# Designing a minibinder against an E. coli DNA specificity protein

The target is an *Escherichia coli* protein containing a type I restriction-modification DNA specificity domain; the sequence used here may cover just one domain. The binding site is mostly helical, with hydrophobic side chains alongside charged ones.

Target sequence: MGDVFNISAGKRTFHANALTFGGYFPYVTRTENNNGIRGYIDENEDYLNPGDSISFGQDTATFFYQKSPYFNGRDIKVIQPKEFGFNRYNALYAVTVMRKSFCNFSWGETFNMSRVNDVLVSLPVKGSTVDIKYMEAAIRAIEKLVITDVTNWATEKINALKVIVADGRRRVENGRDHRALAAPQDSLR

Starting minibinder, 92 residues: MSYKEEFEEKAKINPNKAYDTYFIEAILSGDEEMAEEVVKAIKSERRRNIYAQIFPELLQVLRDARTLDDEEILKKIDEFGEWLRELMRRNQ

The two are predicted to dock like this:
């Protein structure tokens, strides 16, 4: 983790009970729903975390790609690559491998930045650097598997990926607000 | 528990979910050998045949990503998607 990514605290913890919802910017908490977004708020923009980052709910091991700048709740970390920039494709790759690595993490232990930075993630390499082209191509190719209903399990795990593809199509069609678009098909048996 | 041992345990409980999960995770880890092992372990003849056809095509796309420019690889990925649609149509 710490060899490839910078992991920093959110700029300012905002507590939900002190907030007025209905603003412009995402308010990201440890929830597993709605890409970690509990609602939208307007607060001092100096405290916005950068977009094109991964929000990490430390106690819940929740990882989400955040395209837009956002405010954070309690115990949210911000993850950015050291030597490249996130886009939705390489970030979704990173989210997927991070969720896998933290799935085996012992809960109930004290989380600190040293322990989080020492967590191993499986990333493709080209020489001494992360293979970004492989990461992006792998996600794009897996999108094709999901769209053609080859895999029924992955649609729920990579729901943000399927929503992103549907959003591209919905500039032409309609229906971007249905999470049911990510529902797997079991008929391949 | 090792990655391979984890796969083998999950496959006893829900084999189709384990095949999908560990195939995708092996690809996302760059572990072509594990992806091949998952395909070979699929018990359903129909599902194994589908994945056995997909695997070499997917590997070629991923290998091409390392050498082709962005426009060319996006075209290759689109062609892969079209090929997949036809494959799945024929195996309904």
């Amino acid at each position: 983790m710490g060899d490839v990514f910078n992991i920093s605290a959110g700029k300012r913890t905002f507590h939900a009970n002190a907030l007025t919802f209905g603003g412009y910017f995402p308010y990201v908490t440890r929830t597993e729903n709605n890409n970690g977004i509990r609602g939208y708020i307007d607060e001092n923009e100096d405290y916005l975390n950068p977009g094109d980052s991964i929000s990490f709910g430390q106690d819940t091991a929740t990882f989400f790609y955040q395209k837009s700048p956002y405010f954070n709740g309690r115990d949210i970390k911000v993850i950015q690559p050291k030597e490249f920039g996130f886009n939705r494709y390489n970030a979704l790759y990173a989210v997927t491998v991070m969720r896998k690595s933290f799935c085996n993490f012992s809960w109930g232990e004290t989380f600190n930045m040293s322990r989080v930075n020492d967590v191993l993630v499986s990333l493709p390499v080209k020489g001494s650097t992360v293979d970004i082209k492989y990461m992006e191509a792998a996600i794009r190719a897996i999108e094709k598997l999901v769209i053609t209903d080859v895999t029924n399990w992955a649609t729920e795990k990579i729901n943000a990926l399927k929503v992103i593809v549907a959003d591209g199509r919905r500039r032409v069609e309609n229906g971007r607000d249905h999470r049911a678009l990510a529902a797997p098909q079991d008929s391949l048996r | 528990m090792s990655y391979k041992e984890e796969f083998e345990e999950k496959a006893k409980i829900n084999p189709n979910k384990a095949y999908d999960t560990y195939f995708i995770e092996a690809i996302l880890s760059g572990d072509e050998e594990m992806a091949e092992e998952v395909v070979k372990a699929i018990k359903s003849e129909r599902r194994r045949n589908i994945y056995a056809q997909i695997f070499p095509e997917l590997l070629q796309v991923l290998r091409d990503a390392r050498t082709l420019d962005d426009e060319e690889i996006l075209k290759k990925i689109d062609e892969f998607g079209e090929w997949l649609r036809e494959l799945m149509r024929r195996n309904q």

All structures and binding effects described here are computed, not measured. Each round alters the working design, meaning the best binder so far.

## Round 1

What happens with arginine in place of Leu62, in binder helix 4?

The predicted effect is strongly negative. Leu62 rests against target Tyr134 and Ala138, whereas the variant has no reliable bound model. This hydrophobic patch probably cannot accommodate a long, charged side chain.

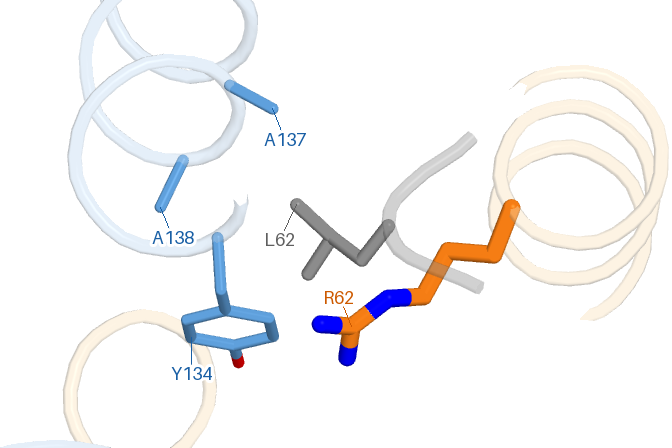
Arginine (orange) in place of Leu62 (gray), overlaid on the earlier pose beside target Tyr134, Ala137 and Ala138 (blue). Throughout, dashed lines are the polar contacts of just the one model drawn; the text counts only contacts that most of the models share.

## Round 2

How does tyrosine in place of Lys17, in binder helix 2, fare?

It scores above the working design and is carried forward. Lys17 has no consistent target partner; the tyrosine just grazes target Trp153, and binder Asp20 gains a hydrogen bond to target Thr151. The benefit may therefore be indirect.

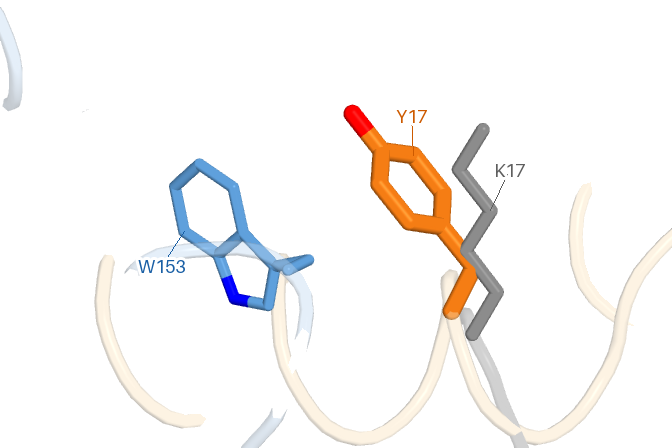
Tyrosine in place of Lys17, overlaid in the new pose with target Trp153.

## Round 3

What does tyrosine in place of Leu62, in binder helix 4, do?

The swap is predicted to be highly deleterious. Leucine's fit against target Tyr134 and Ala138 gives way to an uncertain binding arrangement. Taken with arginine, this suggests a space suited to a smaller, nonpolar residue.

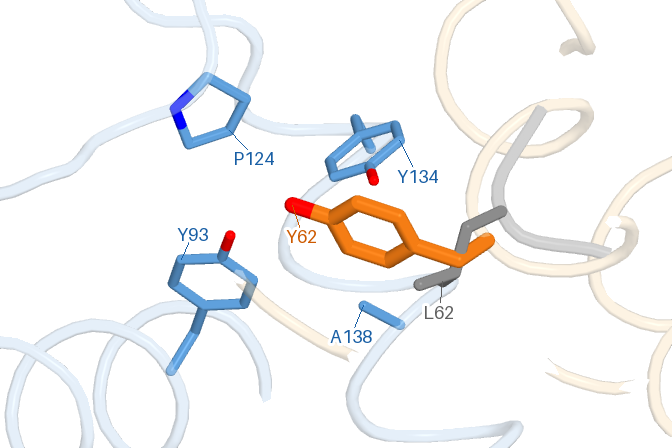
Tyrosine in place of Leu62, overlaid near target Tyr93, Pro124, Tyr134 and Ala138.

## Round 4

Where does valine in place of Ile24, in binder helix 2, rank?

The predicted effect is positive, and valine joins the working design. Isoleucine contacts target Ile142, Thr151 and Trp153; valine keeps Ile142 and Trp153. Trimming a carbon may let the helix settle more comfortably.

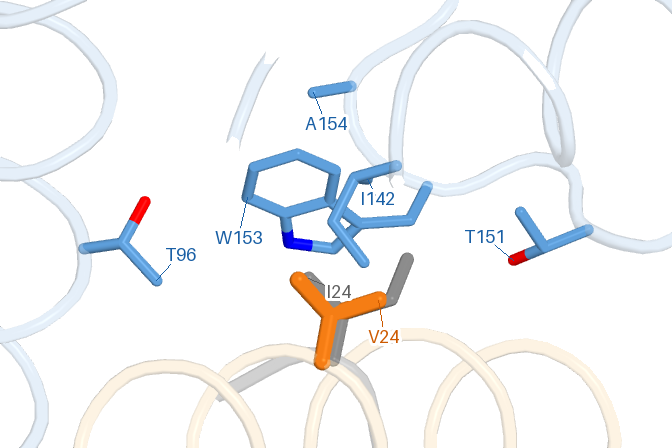
Valine in place of Ile24, with target Ile142, Thr151 and Trp153.

## Round 5

What follows from arginine in place of Lys10, in binder helix 1?

The variant scores below the working design and is set aside. Neither residue steadily engages the target. Binder Asp20 loses contact with target Trp153, but the contacts offer no clear explanation.

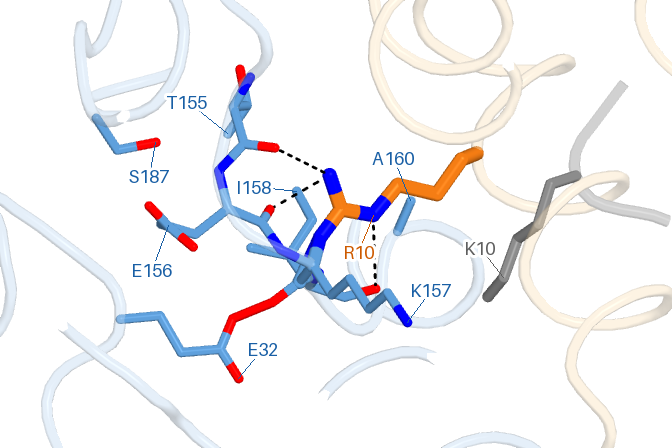
Arginine in place of Lys10, with target Glu32, Glu156 and Lys157.

## Round 6

How does the design respond to threonine in place of Arg66, in binder helix 4?

It scores far below the working design. Arg66 lies against target Pro124 and Tyr134, hydrogen-bonds to the target's Val125 backbone and forms a salt bridge with its Asp131. Threonine makes only a backbone hydrogen bond with target Lys126. The binder shifts, and its Tyr3 leaves target Cys103. Threonine probably cannot reproduce arginine's network.

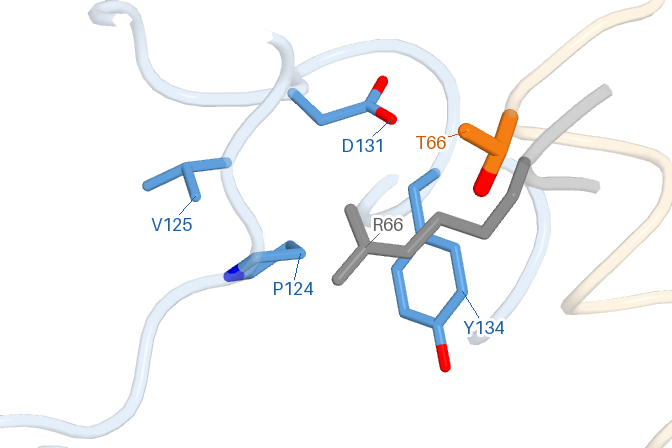
Threonine in place of Arg66, with target Pro124, Val125, Asp131 and Tyr134.

## Round 7

What is the effect of phenylalanine in place of Ser29, in binder helix 2?

It is predicted to be deleterious. Serine touches target Lys100, and the ring adds target Thr96 and Val97, while binder Leu28 gains target Ile139 and Trp153. However, binder Asp31 loses its salt bridge to target Lys100, and binder Tyr3 and Asp20 lose some packing. The extra bulk may disturb more than it adds.

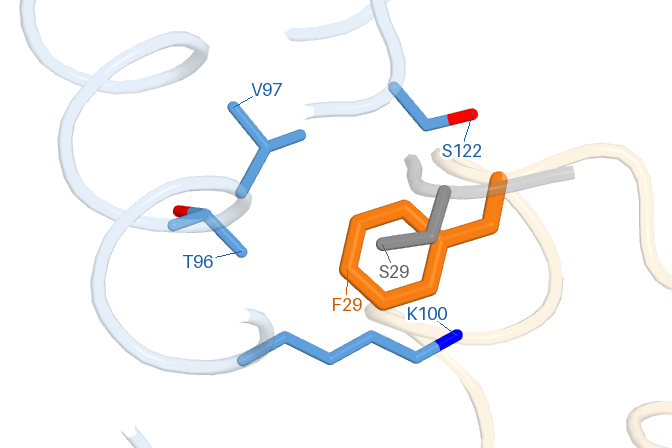
Phenylalanine in place of Ser29, with target Thr96, Val97 and Lys100.

## Round 8

What about arginine in place of Ile77, in binder helix 5?

The predicted effect is sharply negative. Ile77 nestles against target Ala137, Arg140 and Lys144, but the variant cannot be placed with confidence. Isoleucine probably fits along the hydrocarbon stems of those basic residues, whose charges would repel arginine.

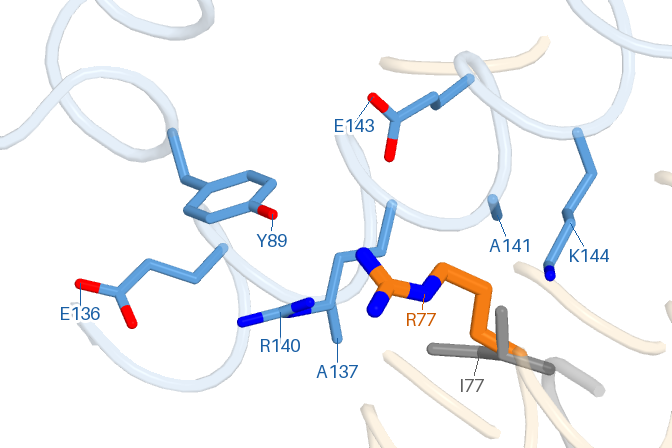
Arginine in place of Ile77, overlaid near target Ala137, Arg140 and Lys144.

## Round 9

How does phenylalanine in place of Lys10, in binder helix 1, compare?

The swap is predicted to be neutral and is not kept. Neither side chain finds a lasting target partner, and new packing between binder Asp20 and target Asn152 brings no evident advantage.

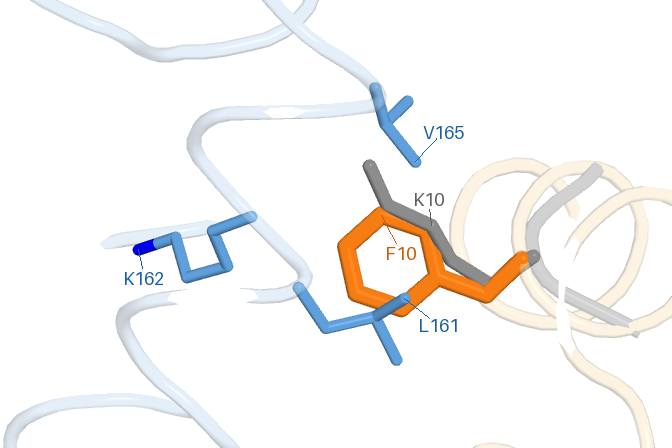
Phenylalanine in place of Lys10, overlaid in the new pose with target Leu161, Lys162 and Val165.

## Round 10

What comes of threonine in place of Tyr17, in binder helix 2?

This variant scores below the working design. By now Tyr17 has no persistent target contact, and threonine has none either. Tyrosine outranks both lysine and threonine here, for reasons the contacts leave unclear.

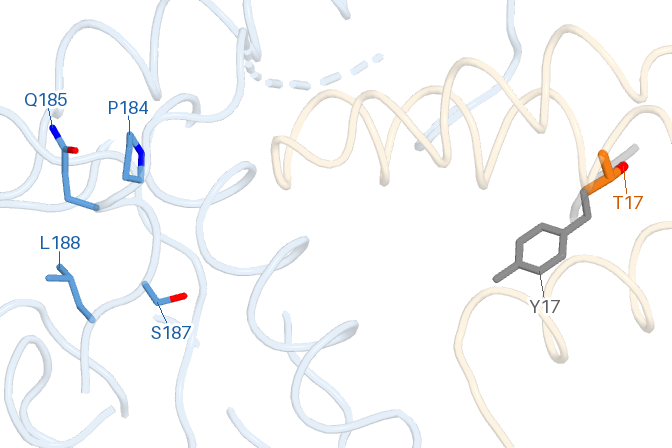
Threonine in place of Tyr17, with target Pro184, Gln185, Ser187 and Leu188.

## Round 11

What happens with glutamine in place of Lys10 and phenylalanine in place of Leu28, in binder helices 1 and 2?

Together they are predicted to be highly deleterious, and no dependable complex emerges. Lys10 has no regular partner, whereas Leu28 sits against target Tyr93, Thr96 and Ala138 and makes a backbone hydrogen bond with that tyrosine. Crowding by the ring is plausible, but neither swap is tested alone.

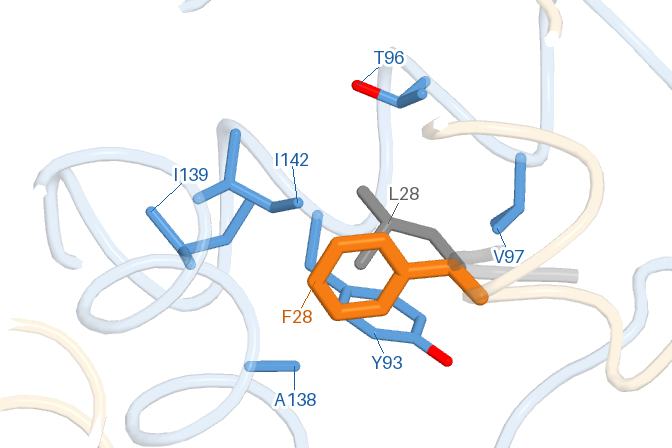
Phenylalanine in place of Leu28, overlaid near target Tyr93, Thr96 and Ala138.

## Round 12

How does lysine in place of Arg66, in binder helix 4, fare?

It scores far below the working design, and its placement is uncertain. Arginine engages target Pro124, Val125, Asp131 and Tyr134. Since lysine keeps the charge, the important feature is probably arginine's flat guanidinium group, which can pack and donate several hydrogen bonds at once.

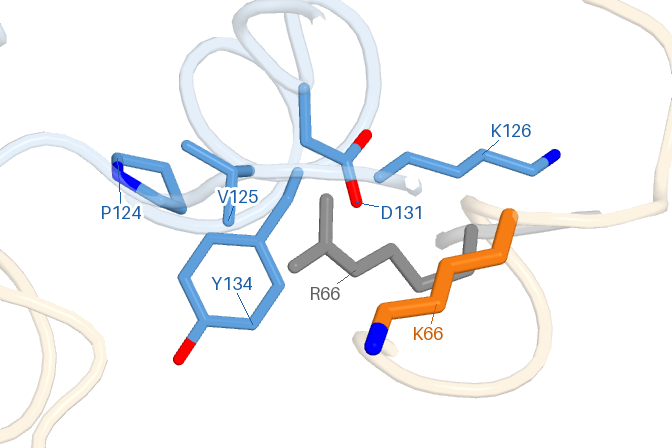
Lysine in place of Arg66, with target Pro124, Val125, Asp131 and Tyr134.

## Round 13

What does valine in place of Ile73, in binder helix 5, do?

It scores about level with the working design, so isoleucine stays. Both residues only brush target Ala137. Binder Tyr3 gains a backbone hydrogen bond with target Asn104, and binder Ile77 reaches target Ala141. These gains may offset binder Asp20 leaving target Trp153 and binder Arg66 losing its salt bridge to target Asp131.

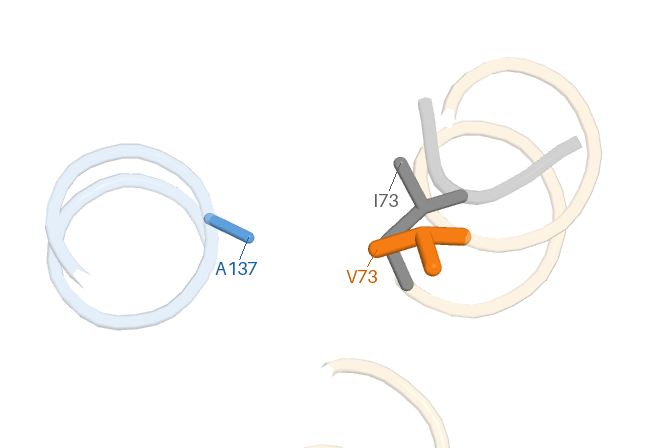
Valine in place of Ile73, with target Ala137.

## Round 14

What results from tyrosine in place of Arg66 and methionine in place of Asp78, in binder helices 4 and 5?

The predicted effect is strongly negative, with no trustworthy bound structure. The swaps remove both the arginine that engages target Val125, Asp131 and Tyr134 and the acid that pairs with target Lys144. Other Arg66 variants make the first loss a likely cause, but the contributions cannot be separated.

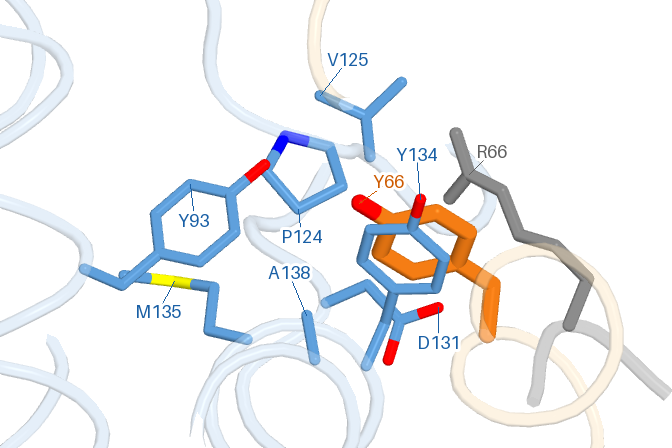
Tyrosine in place of Arg66, overlaid near target Val125, Asp131 and Tyr134.

## Round 15

How do arginine in place of Asp20 and aspartate in place of Leu74, in binder helices 2 and 5, perform?

The pair is predicted to be beneficial, and both are carried forward. Asp20 hydrogen-bonds to target Thr151 and Asn152 and touches target Trp153; arginine instead lies along target Val146, Asp149 and Val150, forming a salt bridge with that aspartate. At binder position 74, packing against target Arg140 becomes a salt bridge.

Nearby packing rearranges: binder Asn16 and Phe23 gain contacts, while binder Val24, Tyr51 and Ile54 lose some. Matching the target's charges probably helps, though neither swap can be credited individually.

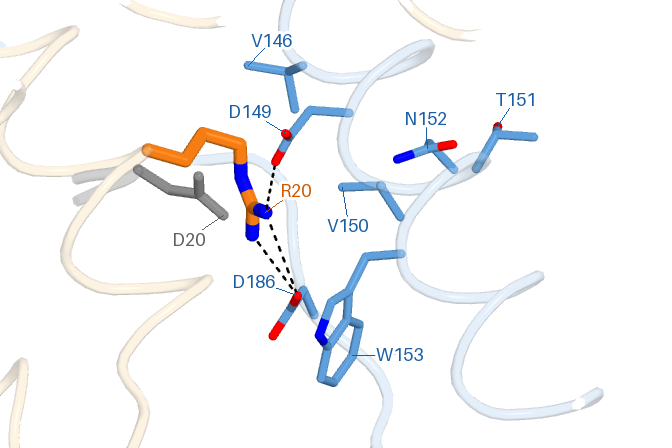
Arginine in place of Asp20, with target Val146, Asp149, Val150 and Thr151.

## Round 16

What about glutamine in place of Tyr3 and tryptophan in place of Glu25, in binder helices 1 and 2?

The combination scores far below the working design. Tyr3 contacts target Lys100, Cys103 and Asn104, while Glu25 touches target Thr96 and forms a salt bridge with target Arg99. Both replacements contact only target Lys100, with glutamine hydrogen-bonding to it. Binder Glu6 also loses target Arg99 and Cys103, and binder Ser29 loses target Ser122. Lost charge pairing may contribute, but the swaps' shares are unknown.

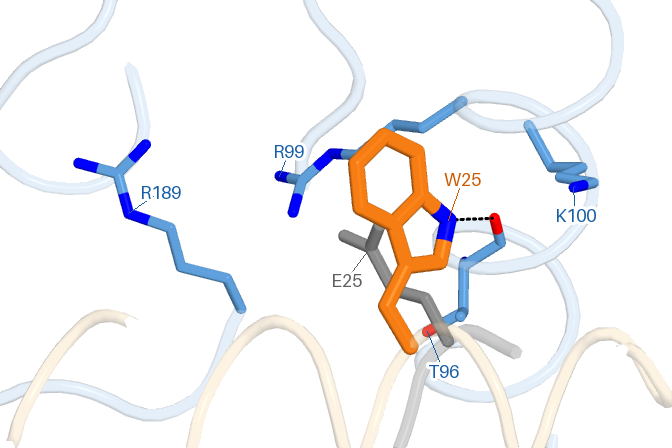
Tryptophan in place of Glu25, with target Thr96, Arg99 and Lys100.

## Round 17

Where does methionine in place of Glu25, in binder helix 2, rank?

Its predicted effect is negative. Methionine keeps target Thr96 but trades the salt bridge with target Arg99 for packing against target Lys100, which binder Met34 now touches too. Binder Glu6 also loses its salt bridge, and binder Tyr3 leaves target Lys100 and Asn104. Nonpolar contact seems a poor substitute for charge pairing here.

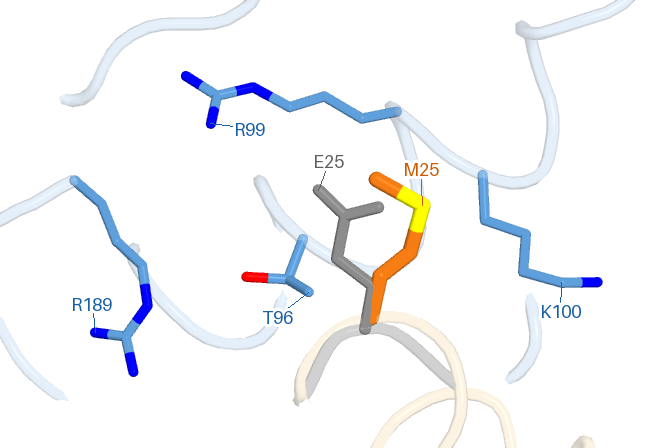
Methionine in place of Glu25, with target Thr96, Arg99 and Lys100.

## What the predictions favor

The best design carries Tyr17, Arg20, Val24 and Asp74. It scores far above the start, with a confidently predicted interface.

Final sequence: MSYKEEFEEKAKINPNYAYRTYFVEAILSGDEEMAEEVVKAIKSERRRNIYAQIFPELLQVLRDARTLDDEEIDKKIDEFGEWLRELMRRNQ

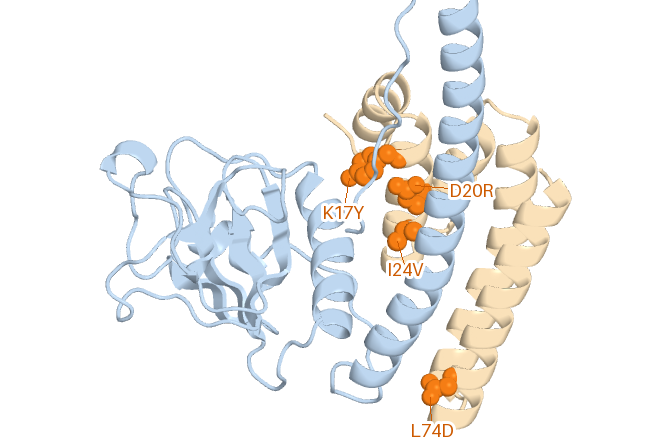
The final complex, with the target pale blue, the binder pale orange and side chains that differ from the start as orange spheres.

The predictions favor modestly sized aliphatic side chains on the target's hydrophobic surface: binder Leu62 against target Tyr134 and Ala138, binder Ile77 against target Ala137 and Ala141, and binder Val24 and probably Leu28 against target Ile142. Binder position 66 calls specifically for arginine, and tyrosine is preferred at 17 without a clear structural reason.

Around this core, they favor complementary charges: binder Glu25 facing target Arg99 and, tested only together, binder Arg20 and Asp74 facing target Asp149 and Arg140, respectively. They argue against arginine or tyrosine at binder position 62, positive charge at 77, a bulky ring at 29, arginine at 10, and giving up Arg66 or Glu25.